Q: What chemical problem does this binding site pose?

A: It is mostly one helix studded with acidic side chains, which invites positive charge and hydrogen bonds. Lysines sit among those acids, however, and would repel misplaced positive charge. Beside the helix lies a small patch of proline and glycine that offers only shape and nonpolar contact. A binder has to serve all of these at once.

Q: The target is a RusA family crossover junction endodeoxyribonuclease from the Bacillus cereus group, and the sequence may be one domain of it. RusA enzymes cut the four-way DNA junctions formed during recombination. The binder is an antibody Fv, numbered sequentially along each chain.
Target sequence: MVRHFVVPGRAQAKQRPRLYRGVAYTPQATKDYEAKMRNEYVEAYENEDPLQGDLTVTVRVYFNKKNHGDLDNYVKTLDGLNKVAWVDDKQIKEIHAFLVIDKTVEERMEITISPLQ
Starting heavy and light chains: VH: EVQLQESGPSLVKPSQTLSLTCSVTGDSVTSERRSWIRKFPGNKLEYMGYISKSGKTSYHPSLKSRISITRDTSKNQYYLQLNSVTTEDTATYYCASHRITVWGAGTTVTVSS VL: DIVLTQSPATLSVTPGDSVSLSCRASQSVYIGLHWYQQKSHESPRLLIKYANVLESGIPSRFSGSGSGTDFTLSINSVETEDFGMYFCQQNHDRLYTFGGGTKLEIK

In silico complex, binder last:
């Protein structure tokens, strides 16, 4: 019931919707990163049903420089897994999130999804 | 480190079944998706299909009636069967896994009388 | 199937030239587009994943750009070891497809 996967490359902070001529839209960088996250999850857990029940999610975001954004904006990219990894975002009862800064690491996001204890 | 090695015949007659084996070392055959890919003369690559971690299969629509991908966890191997081959199935066959970043060395199969 | 169209089919260059290879998708693959190199008598090797993420161990003269339907692989100052076939591949759809390839050859 535990699922773990890695999103390679520098994480993209979730951008807030922008307005163009009074119409809200999601910036392309946000759409692209969420699509990458879904692709990596599907690669690892294809043909598996979305997780049922209450969940805990652990997120580790790795940077090799101190020029990162705010951690909570990286956590918001988990919205891309709604209706893919789980049925509804309401299932997420706990989130444990960490920034890791280390010159020697490959930049990535690691995600672990577990049943709520 | 994960390694993949194809084995099987290098020559198959038309109308026969092509059977190939992929031996997996350094990982369990069930730990991730396992794929078959072929490269035709002229350098065209075709993703043939896969067997998932849970044992479910998915096949390229053009091959759906002729292809079977199976595995044997006790031997840590997975297999390709392609029925009713023609000369158009002449290709180099690769097993691949790990988001198709790990490839076997490839095995060339010629379909000829 | 998502069709990937690569151009040019052949690109003849002198070592030291900078080049760009094109891949166009028949529908949006977002950034689910990857680049492989295949030299003679070798298996394909991943160069770039997710349009622009360089695979570990690949020289920095390789780079990728694009999103949606139009993608580019760039090689800054081609070296003699770079000659061979280059393929794009998409994983937006679970049944992956490859482009027809671009042959990079010495002029």
């Amino acid at each position: 019931m535990v699922r773990h996967f890695v999103v390679p490359g520098r994480a993209q902070a979730k951008q807030r919707p922008r307005l163009y001529r009074g119409v809200a839209y999601t910036p392309q960088a946000t759409k692209d990163y969420e699509a990458k996250m879904r692709n990596e999850y599907v690669e690892a857990y294809e043909n598996e049903d979305p997780l049922q029940g209450d969940l805990t999610v652990t997120v580790r975001v790795y940077f090799n420089k101190k020029n990162h954004g705010d951690l909570d904006n990286y956590v918001k990219t988990l919205d891309g897994l709604n209706k893919v990894a789980w049925v509804d975002d309401k299932q997420i009862k706990e989130i444990h999130a960490f920034l890791v800064i280390d010159k020697t690491v490959e930049e990535r996001m690691e995600i672990t999804i577990s049943p709520l204890q | 480190e994960v390694q993949l090695q194809e084995s099987g015949p290098s020559l198959v007659k038309p109308s026969q079944t092509l059977s190939l084996t992929c031996s997996v070392t350094g990982d369990s055959v069930t730990s991730e998706r396992r794929s078959w890919i072929r490269k035709f003369p002229g350098n065209k690559l075709e993703y043939m299909g896969y067997i998932s971690k849970s044992g479910k299969t998915s096949y390229h629509p053009s091959l759906k009636s002729r292809i079977s991908i199976t595995r044997d966890t006790s031997k840590n191997q997975y297999y390709l069967q392609l029925n009713s081959v023609t000369t158009e199935d002449t290709a180099t066959y690769y097993c691949a896994s790990h988001r198709i970043t790990v490839w076997g060395a490839g095995t060339t199969v010629t379909v000829s009388s | 199937d998502i069709v990937l169209t690569q151009s040019p089919a052949t690109l003849s260059v002198t070592p030291g030239d900078s080049v760009s290879l094109s891949c166009r998708a028949s529908q949006s693959v977002y950034i689910g587009l990857h680049w492989y190199q295949q030299k003679s008598h070798e298996s394909p090797r991943l160069l770039i994943k997710y349009a622009n993420v360089l695979e570990s161990g690949i020289p920095s003269r390789f780079s990728g750009s694009g999103s949606g339907t139009d993608f580019t692989l760039s090689i800054n100052s081609v070296e003699t070891e770079d000659f061979g076939m280059y393929f794009c591949q998409q994983n937006h759809d679970r049944l992956y497809t490859f482009g027809g390839g671009t042959k990079l050859e010495i002029k």
How does the starting design meet the site?

A: Every structure and every outcome discussed here comes from calculation, not from experiment. In the starting model, heavy Arg33 forms salt bridges with the target's Glu43 and Glu46, and heavy Arg99 forms one with Glu40. Heavy Tyr50 and Ser52 lie against Glu46, and heavy Lys56 reaches Asn47. On the light chain, Tyr50 spans Pro8, Lys36, Asn39 and Glu40, Asn91 hydrogen-bonds to Asn39, and Tyr96 hydrogen-bonds to Glu43.

Q: Take heavy Thr101→Arg in CDR-H3 together with light Val53→Leu in CDR-L2. Is this variant going to bind the target worse?

A: No, far better, by prediction, so both substitutions are carried forward. Light Val53 rests on the target's Gly9 alone, while Leu53 covers Pro8 as well. Leucine's larger nonpolar side chain probably suits that patch. Heavy residue 101 has no steady target contact before or after, but the two changes are never separated, so neither can claim the gain.

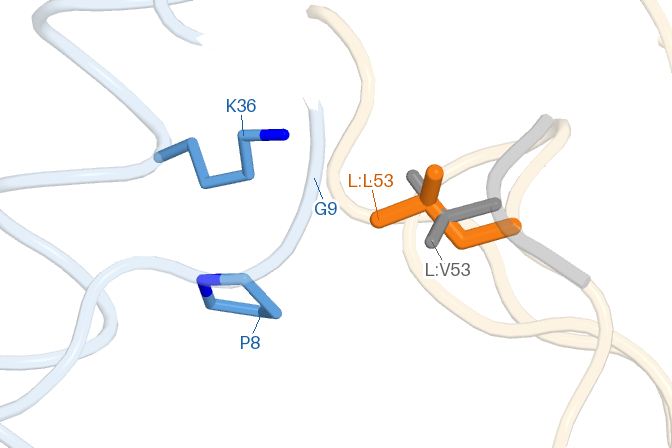
Close-up of light Val53→Leu, with the old side chain in gray, the new one in orange and the target's Pro8, Gly9 and Lys36 in blue. Here and below, any dashes link polar atoms that lie close in one sampled model; some don't hold up in repeat predictions, and the text doesn't count them.

Q: My supervisor asked me to check heavy Lys56→Gln, in CDR-H2. Is it a better binder than the running best?

A: No, the two are predicted to be on par, and the running best stays. Lys56 lies against the target's Asn47; Gln56 does the same and adds a hydrogen bond to it. Asn47 is uncharged, so a lysine's charge probably earns little there, and a neutral polar side chain serves about as well.

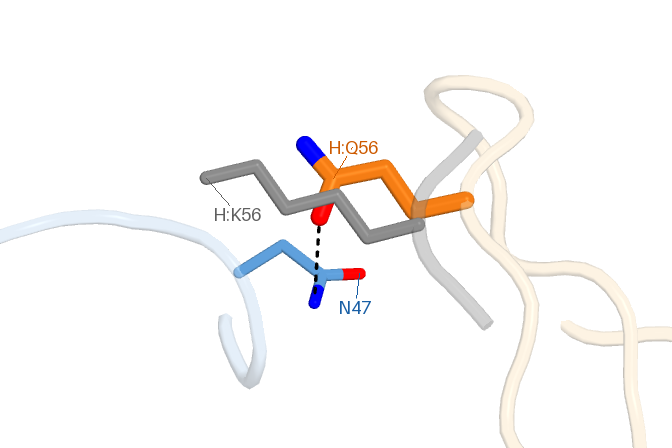
Close-up of heavy Lys56→Gln beside the target's Asn47.

Q: After heavy Arg99→Ser in CDR-H3 and light Gly32→Lys in CDR-L1, does the binder bind the target more or less avidly?

A: Far less avidly, according to the model, so the candidate is dropped. Heavy Arg99 has a salt bridge with the target's Glu40 and also lies against Glu43. Ser99 keeps only a hydrogen bond to Glu43. Light Lys32 gains contact with Ala35 and Asn39, neither of them acidic. Losing the charge pairing with Glu40 is a likely cause, though this pair of changes cannot prove it.

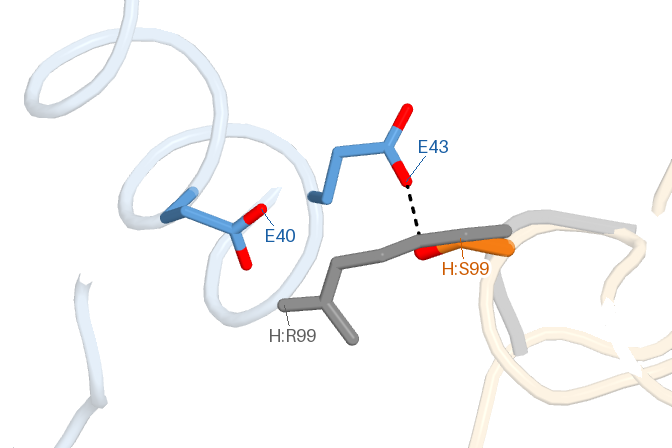
Close-up of heavy Arg99→Ser beside the target's Glu40 and Glu43.

Q: Next come heavy Tyr50→Gln in CDR-H2 and light Tyr96→Lys in CDR-L3. Is this variant going to bind the target worse?

A: No, about equally, by prediction, and the running best is kept. Heavy Tyr50 rests on the target's Glu46, whereas Gln50 hydrogen-bonds to it. Light Tyr96 hydrogen-bonds to Glu43, and Lys96 replaces that with a salt bridge. Heavy Arg33 also gains a hydrogen bond to the backbone of Val42, while heavy Ser52 leaves Glu46. Both new side chains can still satisfy an acid, which may be why the exchange comes out even.

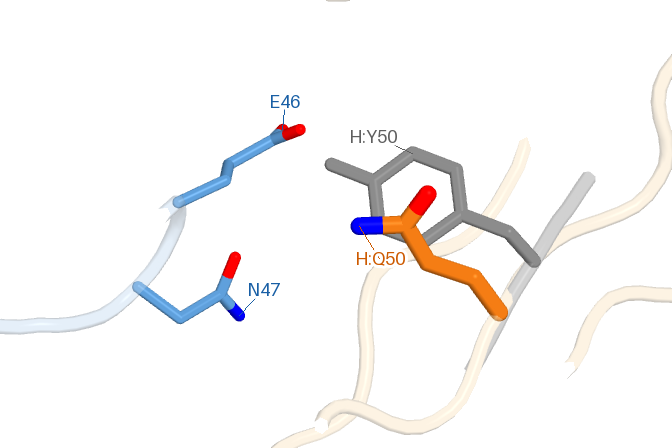
Close-up of heavy Tyr50→Gln near the target's Glu46 and Asn47.

Q: Now heavy Lys56→Gln again, this time with light Tyr50→Gly in CDR-L2. Is this a better binder than the running best?

A: No, it is predicted to be a much poorer one, and it is not kept. Light Tyr50 lies across the target's Pro8, Lys36, Asn39 and Glu40 and hydrogen-bonds to Glu40. With glycine there, the model no longer settles on a trustworthy arrangement of the complex, so no new contacts can be read. Heavy Gln56 alone left the same running best about level, so suspicion falls on light Gly50, which has no side chain to replace the tyrosine.

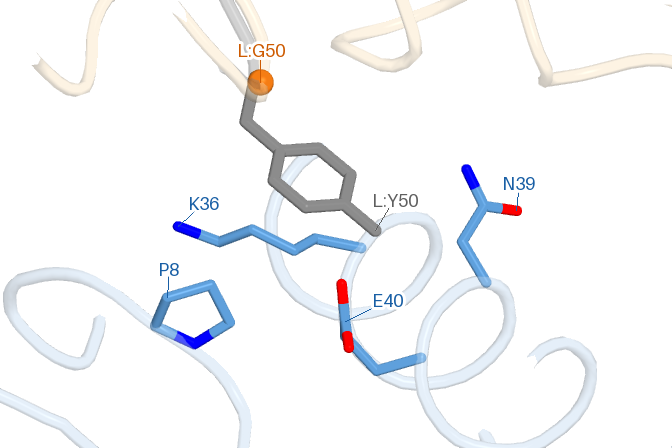
Close-up of light Tyr50→Gly, laid onto the earlier design's pose, with the target's Pro8, Lys36, Asn39 and Glu40.

Q: After heavy His98→Arg, in CDR-H3, does the binder bind the target more or less avidly?

A: Apparently neither; predicted binding looks unchanged, and the running best stands. Neither His98 nor Arg98 makes a steady contact with the target. A positive charge that finds no acidic partner would be expected to add little.

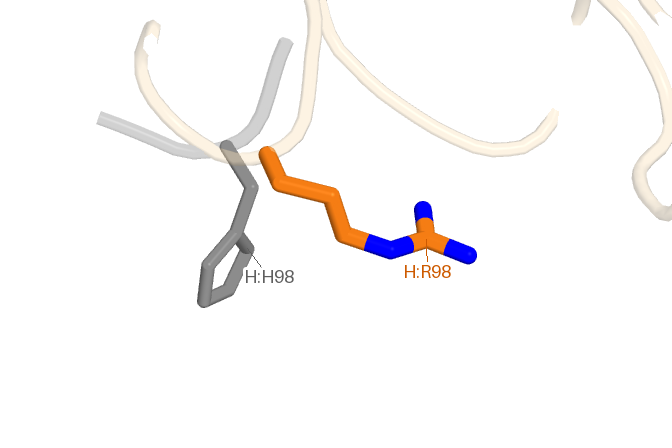
Close-up of heavy His98→Arg, with no target residue close enough to be drawn.

Q: Consider light Ile31→Val, in CDR-L1. Is this variant going to bind the target worse?

A: No, better, by prediction, and Val31 joins the running best. Ile31 touches the target's Asp32 and Lys36, while the smaller Val31 keeps only Asp32. Elsewhere, heavy Tyr50 gains a hydrogen bond to Glu46, and heavy Ser52 moves from Glu46 to Asn47. This is a single substitution, so the gain belongs to it. Perhaps the slimmer side chain fits better, but the contacts don't settle the reason.

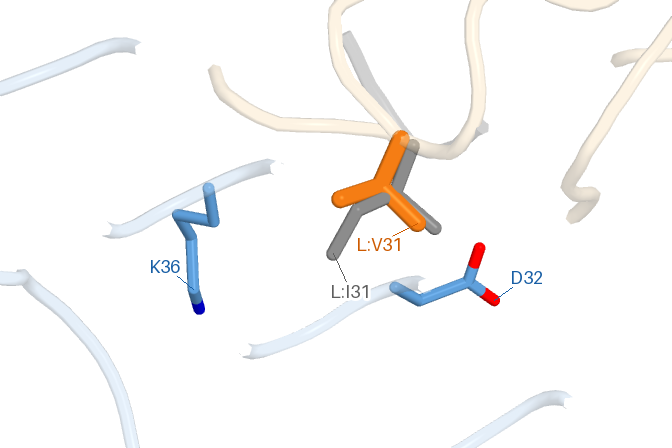
Close-up of light Ile31→Val beside the target's Asp32 and Lys36.

Q: What about light Leu53→Ala in CDR-L2 with light Arg94→Lys in CDR-L3? Is it a better binder than the running best?

A: No, a far poorer one in the prediction, so it goes no further. Leu53 covers the target's Pro8 and Gly9; Ala53 has no steady contact with the target. Residue 94 only grazes Glu46, as arginine or as lysine. Light Val31 picks up Lys36, evidently without making good the loss. The short alanine probably leaves the nonpolar patch uncovered, though the two changes were not tested apart.

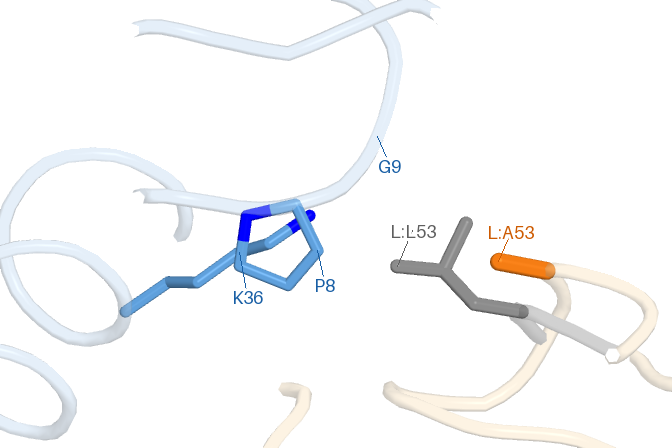
Close-up of light Leu53→Ala near the target's Pro8, Gly9 and Lys36.

Q: After heavy His98→Arg and light Tyr96→Arg, one in each CDR3, does the binder bind the target more or less avidly?

A: Neither, as far as the model can tell, and the running best remains. Heavy His98 makes only slight contact with the target's Glu43, and Arg98 lies firmly against it. Light Tyr96 gives up its hydrogen bond to Glu43 for a salt bridge from Arg96. Light Arg94 also forms a salt bridge with Glu46. The contacts look richer, and they don't explain why no gain is predicted.

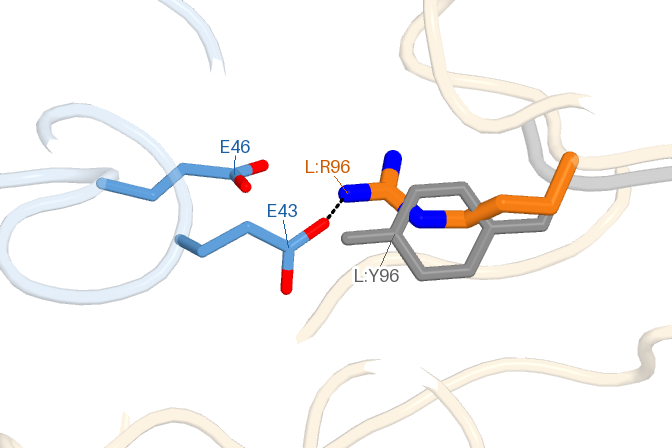
Close-up of light Tyr96→Arg beside the target's Glu43 and Glu46.

Q: Take light Tyr30→Phe in CDR-L1 and light Asn91→Leu in CDR-L3. Is this variant going to bind the target worse?

A: Yes, far worse, by prediction, and the running best is unchanged. Phe30 keeps Tyr30's contacts with the target's Lys31 and Ala35 and adds Asp32. Asn91 hydrogen-bonds to Asn39 and Glu43, whereas Leu91 only brushes Asn39. Heavy Ser52 also leaves Asn47. Leucine's side chain cannot hydrogen-bond, which likely hurts between two polar residues, but the share due to Phe30 is unknown.

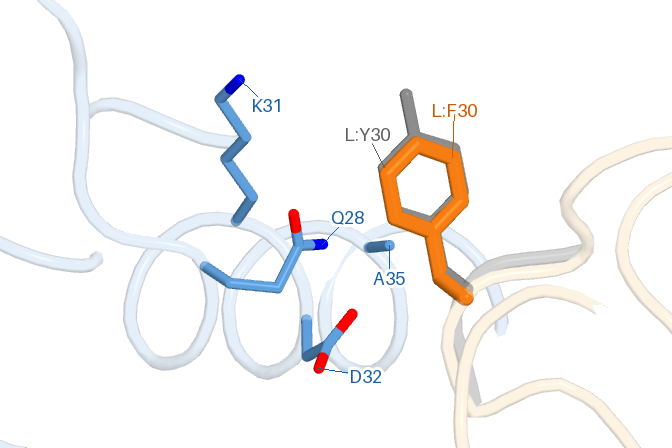
Close-up of light Tyr30→Phe with the target's Gln28, Lys31, Asp32 and Ala35.

Q: Here light Asn91→Leu comes with heavy Tyr50→Leu, in CDR-H2. Is it a better binder than the running best?

A: No, it is predicted to be a poorer binder and is set aside. Heavy Tyr50 hydrogen-bonds to the target's Glu46 and Asn47, while Leu50 makes only marginal contact with Glu46. Light Leu91 rests on Asn39 and hydrogen-bonds to it through its own backbone, but contact with Glu43 is gone. Heavy Arg33 now lies against Glu46 and light Tyr30 against Asp32, while heavy Ser52 loses Asn47. Two polar side chains become nonpolar beside polar partners, a plausible cause that cannot be divided between them.

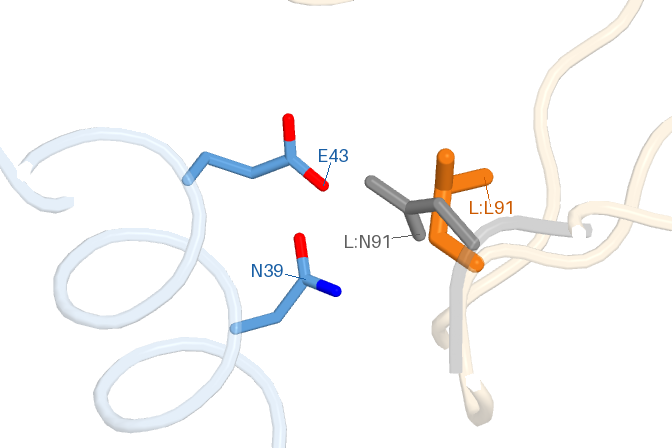
Close-up of light Asn91→Leu beside the target's Asn39 and Glu43.

Q: After heavy His98→Arg alone, now on the design carrying light Val31, does the binder bind the target more or less avidly?

A: Binding is predicted to stay about the same, so the running best holds. His98 has slight contact with the target's Glu43, and Arg98 has none that lasts. Light Arg94 settles against Glu46 and light Tyr96 against Glu43. As before, an arginine here without a steady acidic partner seems to bring little.

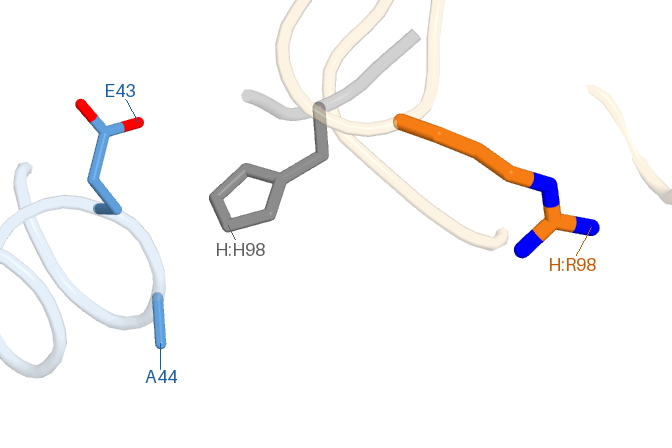
Close-up of heavy His98→Arg near the target's Glu43 and Ala44.

Q: Next, heavy Arg33→Lys in CDR-H1 and heavy Lys56→His in CDR-H2. Is this variant going to bind the target worse?

A: No, about equally, in the model's estimate, and the running best stays in place. Lys33 keeps Arg33's salt bridges with the target's Glu43 and Glu46. His56 still lies on Asn47 and adds a hydrogen bond to it. Light Tyr30 gains Asp32 and light Val31 gains Lys36, while heavy Ser52 loses Asn47 and light Asn91 loses Glu43. Preserving the positive charge at 33 probably matters more than which residue carries it.

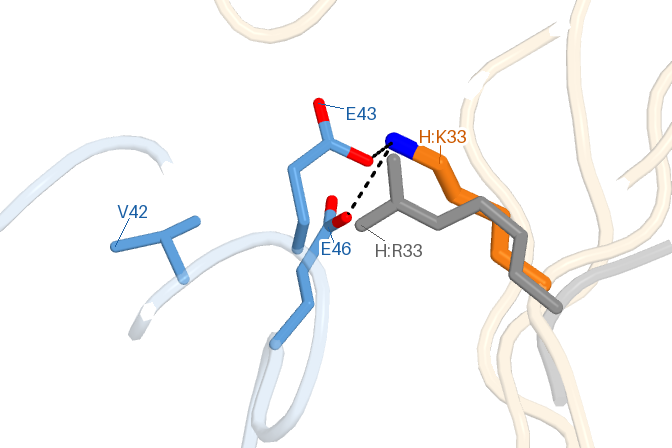
Close-up of heavy Arg33→Lys with the target's Val42, Glu43 and Glu46.

Q: Consider light Tyr50→Lys, in CDR-L2, by itself. Is it a better binder than the running best?

A: No, a far poorer one, by prediction, and it is rejected. Light Tyr50 touches the target's Pro8, Lys36, Asn39 and Glu40, with a hydrogen bond to Glu40. With Lys50 the model finds no dependable placement for the complex. Lysine could in principle pair with Glu40, but it lacks the aromatic ring and brings positive charge near Lys36. As a lone substitution, it carries the predicted loss itself.

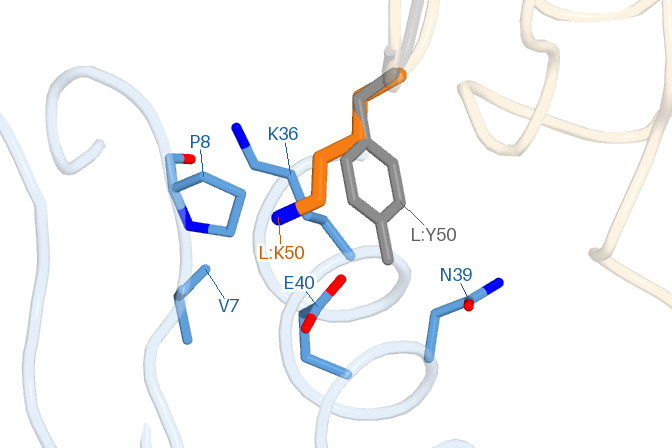
Close-up of light Tyr50→Lys, laid onto the earlier design's pose, with the target's Val7, Pro8, Lys36, Asn39 and Glu40.

Q: After light Tyr50→Arg and light Asn91→Leu, does the binder bind the target more or less avidly?

A: Much less avidly, it is predicted, and the running best is retained. Tyr50's broad contact and Asn91's hydrogen bonds to the target's Asn39 and Glu43 are both given up, and the modelled complex is too uncertain to show what replaces them. Arginine, like lysine, has no aromatic ring, which may again be the trouble, but Leu91 could share the blame.

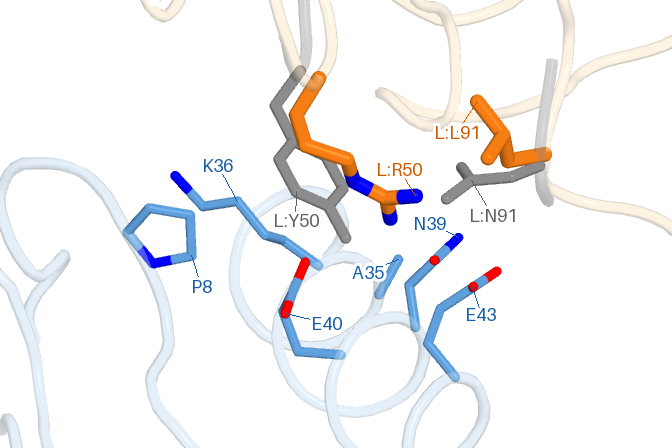
Close-up of light Tyr50→Arg and light Asn91→Leu, laid onto the earlier design's pose, with the target's Pro8, Ala35, Lys36, Asn39, Glu40 and Glu43.

Q: What of heavy Lys56→Tyr in CDR-H2 with light Val31→His in CDR-L1? Is this variant going to bind the target worse?

A: Yes, far worse, by prediction, so neither change is adopted. Lys56 lies against the target's Asn47 and Val31 against Asp32, but with Tyr56 and His31 the model reaches no reliable pose. Both new side chains are bulkier rings or ring-bearing groups, and crowding is possible. Nothing here shows which substitution does the harm.

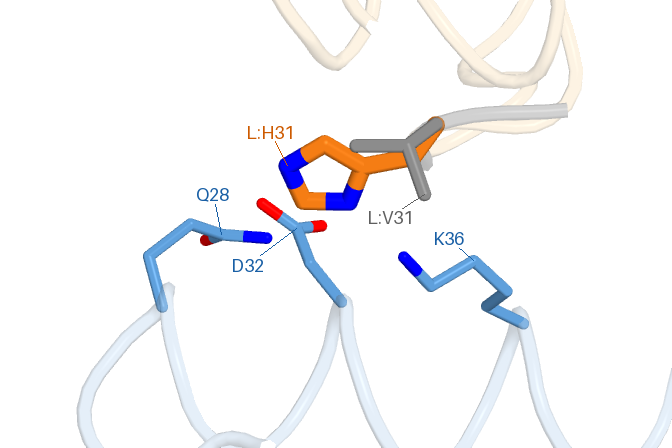
Close-up of light Val31→His, laid onto the earlier design's pose, with the target's Gln28, Asp32 and Lys36.

Q: Take light Gly32→Leu, in CDR-L1. Is it a better binder than the running best?

A: No, they are predicted to be on par, and the running best is not replaced. Gly32 just grazes the target's Asn39, while Leu32 rests on it. Light Tyr30 also reaches Asp32, and light Arg94 reaches Glu46. A nonpolar side chain probably gains little from a polar neighbor such as Asn39.

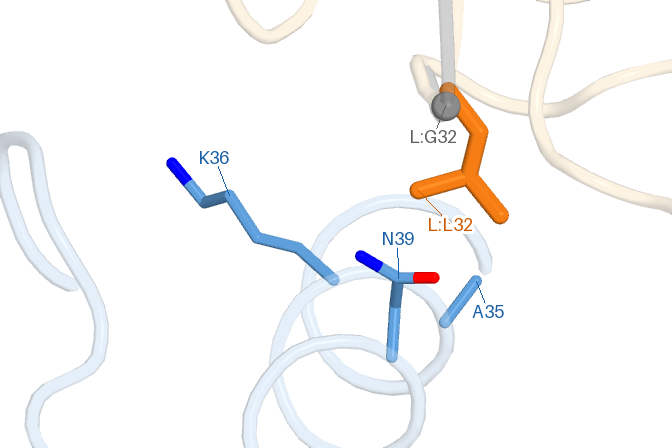
Close-up of light Gly32→Leu near the target's Ala35, Lys36 and Asn39.

Q: Which design is the overall best?

A: It is the one carrying heavy Thr101→Arg, light Val53→Leu and light Ile31→Val, and it is predicted to bind far better than the starting design.
Final heavy and light chains: VH: EVQLQESGPSLVKPSQTLSLTCSVTGDSVTSERRSWIRKFPGNKLEYMGYISKSGKTSYHPSLKSRISITRDTSKNQYYLQLNSVTTEDTATYYCASHRIRVWGAGTTVTVSS VL: DIVLTQSPATLSVTPGDSVSLSCRASQSVYVGLHWYQQKSHESPRLLIKYANLLESGIPSRFSGSGSGTDFTLSINSVETEDFGMYFCQQNHDRLYTFGGGTKLEIK

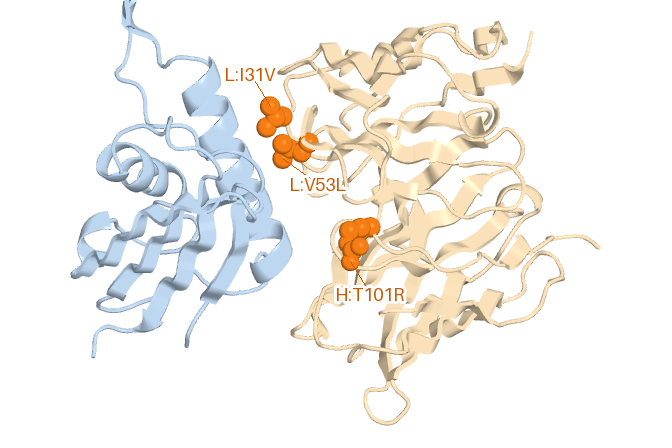
The whole final complex, with the target in pale blue, the binder in pale orange and the side chains that differ from the start as orange spheres.

Q: What, then, does this target want from a binder?

A: The predictions favor an aromatic tyrosine at light 50, spanning Pro8, Lys36, Asn39 and Glu40. Glycine, lysine and arginine all fare far worse there, although only lysine was tried alone. They favor positive charge at heavy 33, facing Glu43 and Glu46, where lysine stands in for arginine. They also favor keeping arginine at heavy 99 for Glu40, though its loss was tested only alongside another change.

At light 53, a leucine large enough to cover Pro8 and Gly9 looks better than valine or alanine, again judged only from paired changes. At light 31, valine beats isoleucine on its own, and histidine is doubtful. Light 91 seems to want a side chain that can hydrogen-bond to Asn39 and Glu43, since leucine appears only in weaker candidates. Heavy 50 accepts tyrosine or glutamine, while leucine is suspect.

Other positions are more forgiving. Heavy 56 tolerates lysine, glutamine or histidine beside Asn47, with tyrosine in doubt. Light 96 can meet Glu43 as tyrosine, lysine or arginine. Arginine at heavy 98 and leucine at light 32 change little. What to avoid, then, is removing the ring at light 50, putting nonpolar groups where Asn39, Glu43 and Glu46 offer hydrogen bonds, and expecting extra positive charge to help merely because the site is acidic.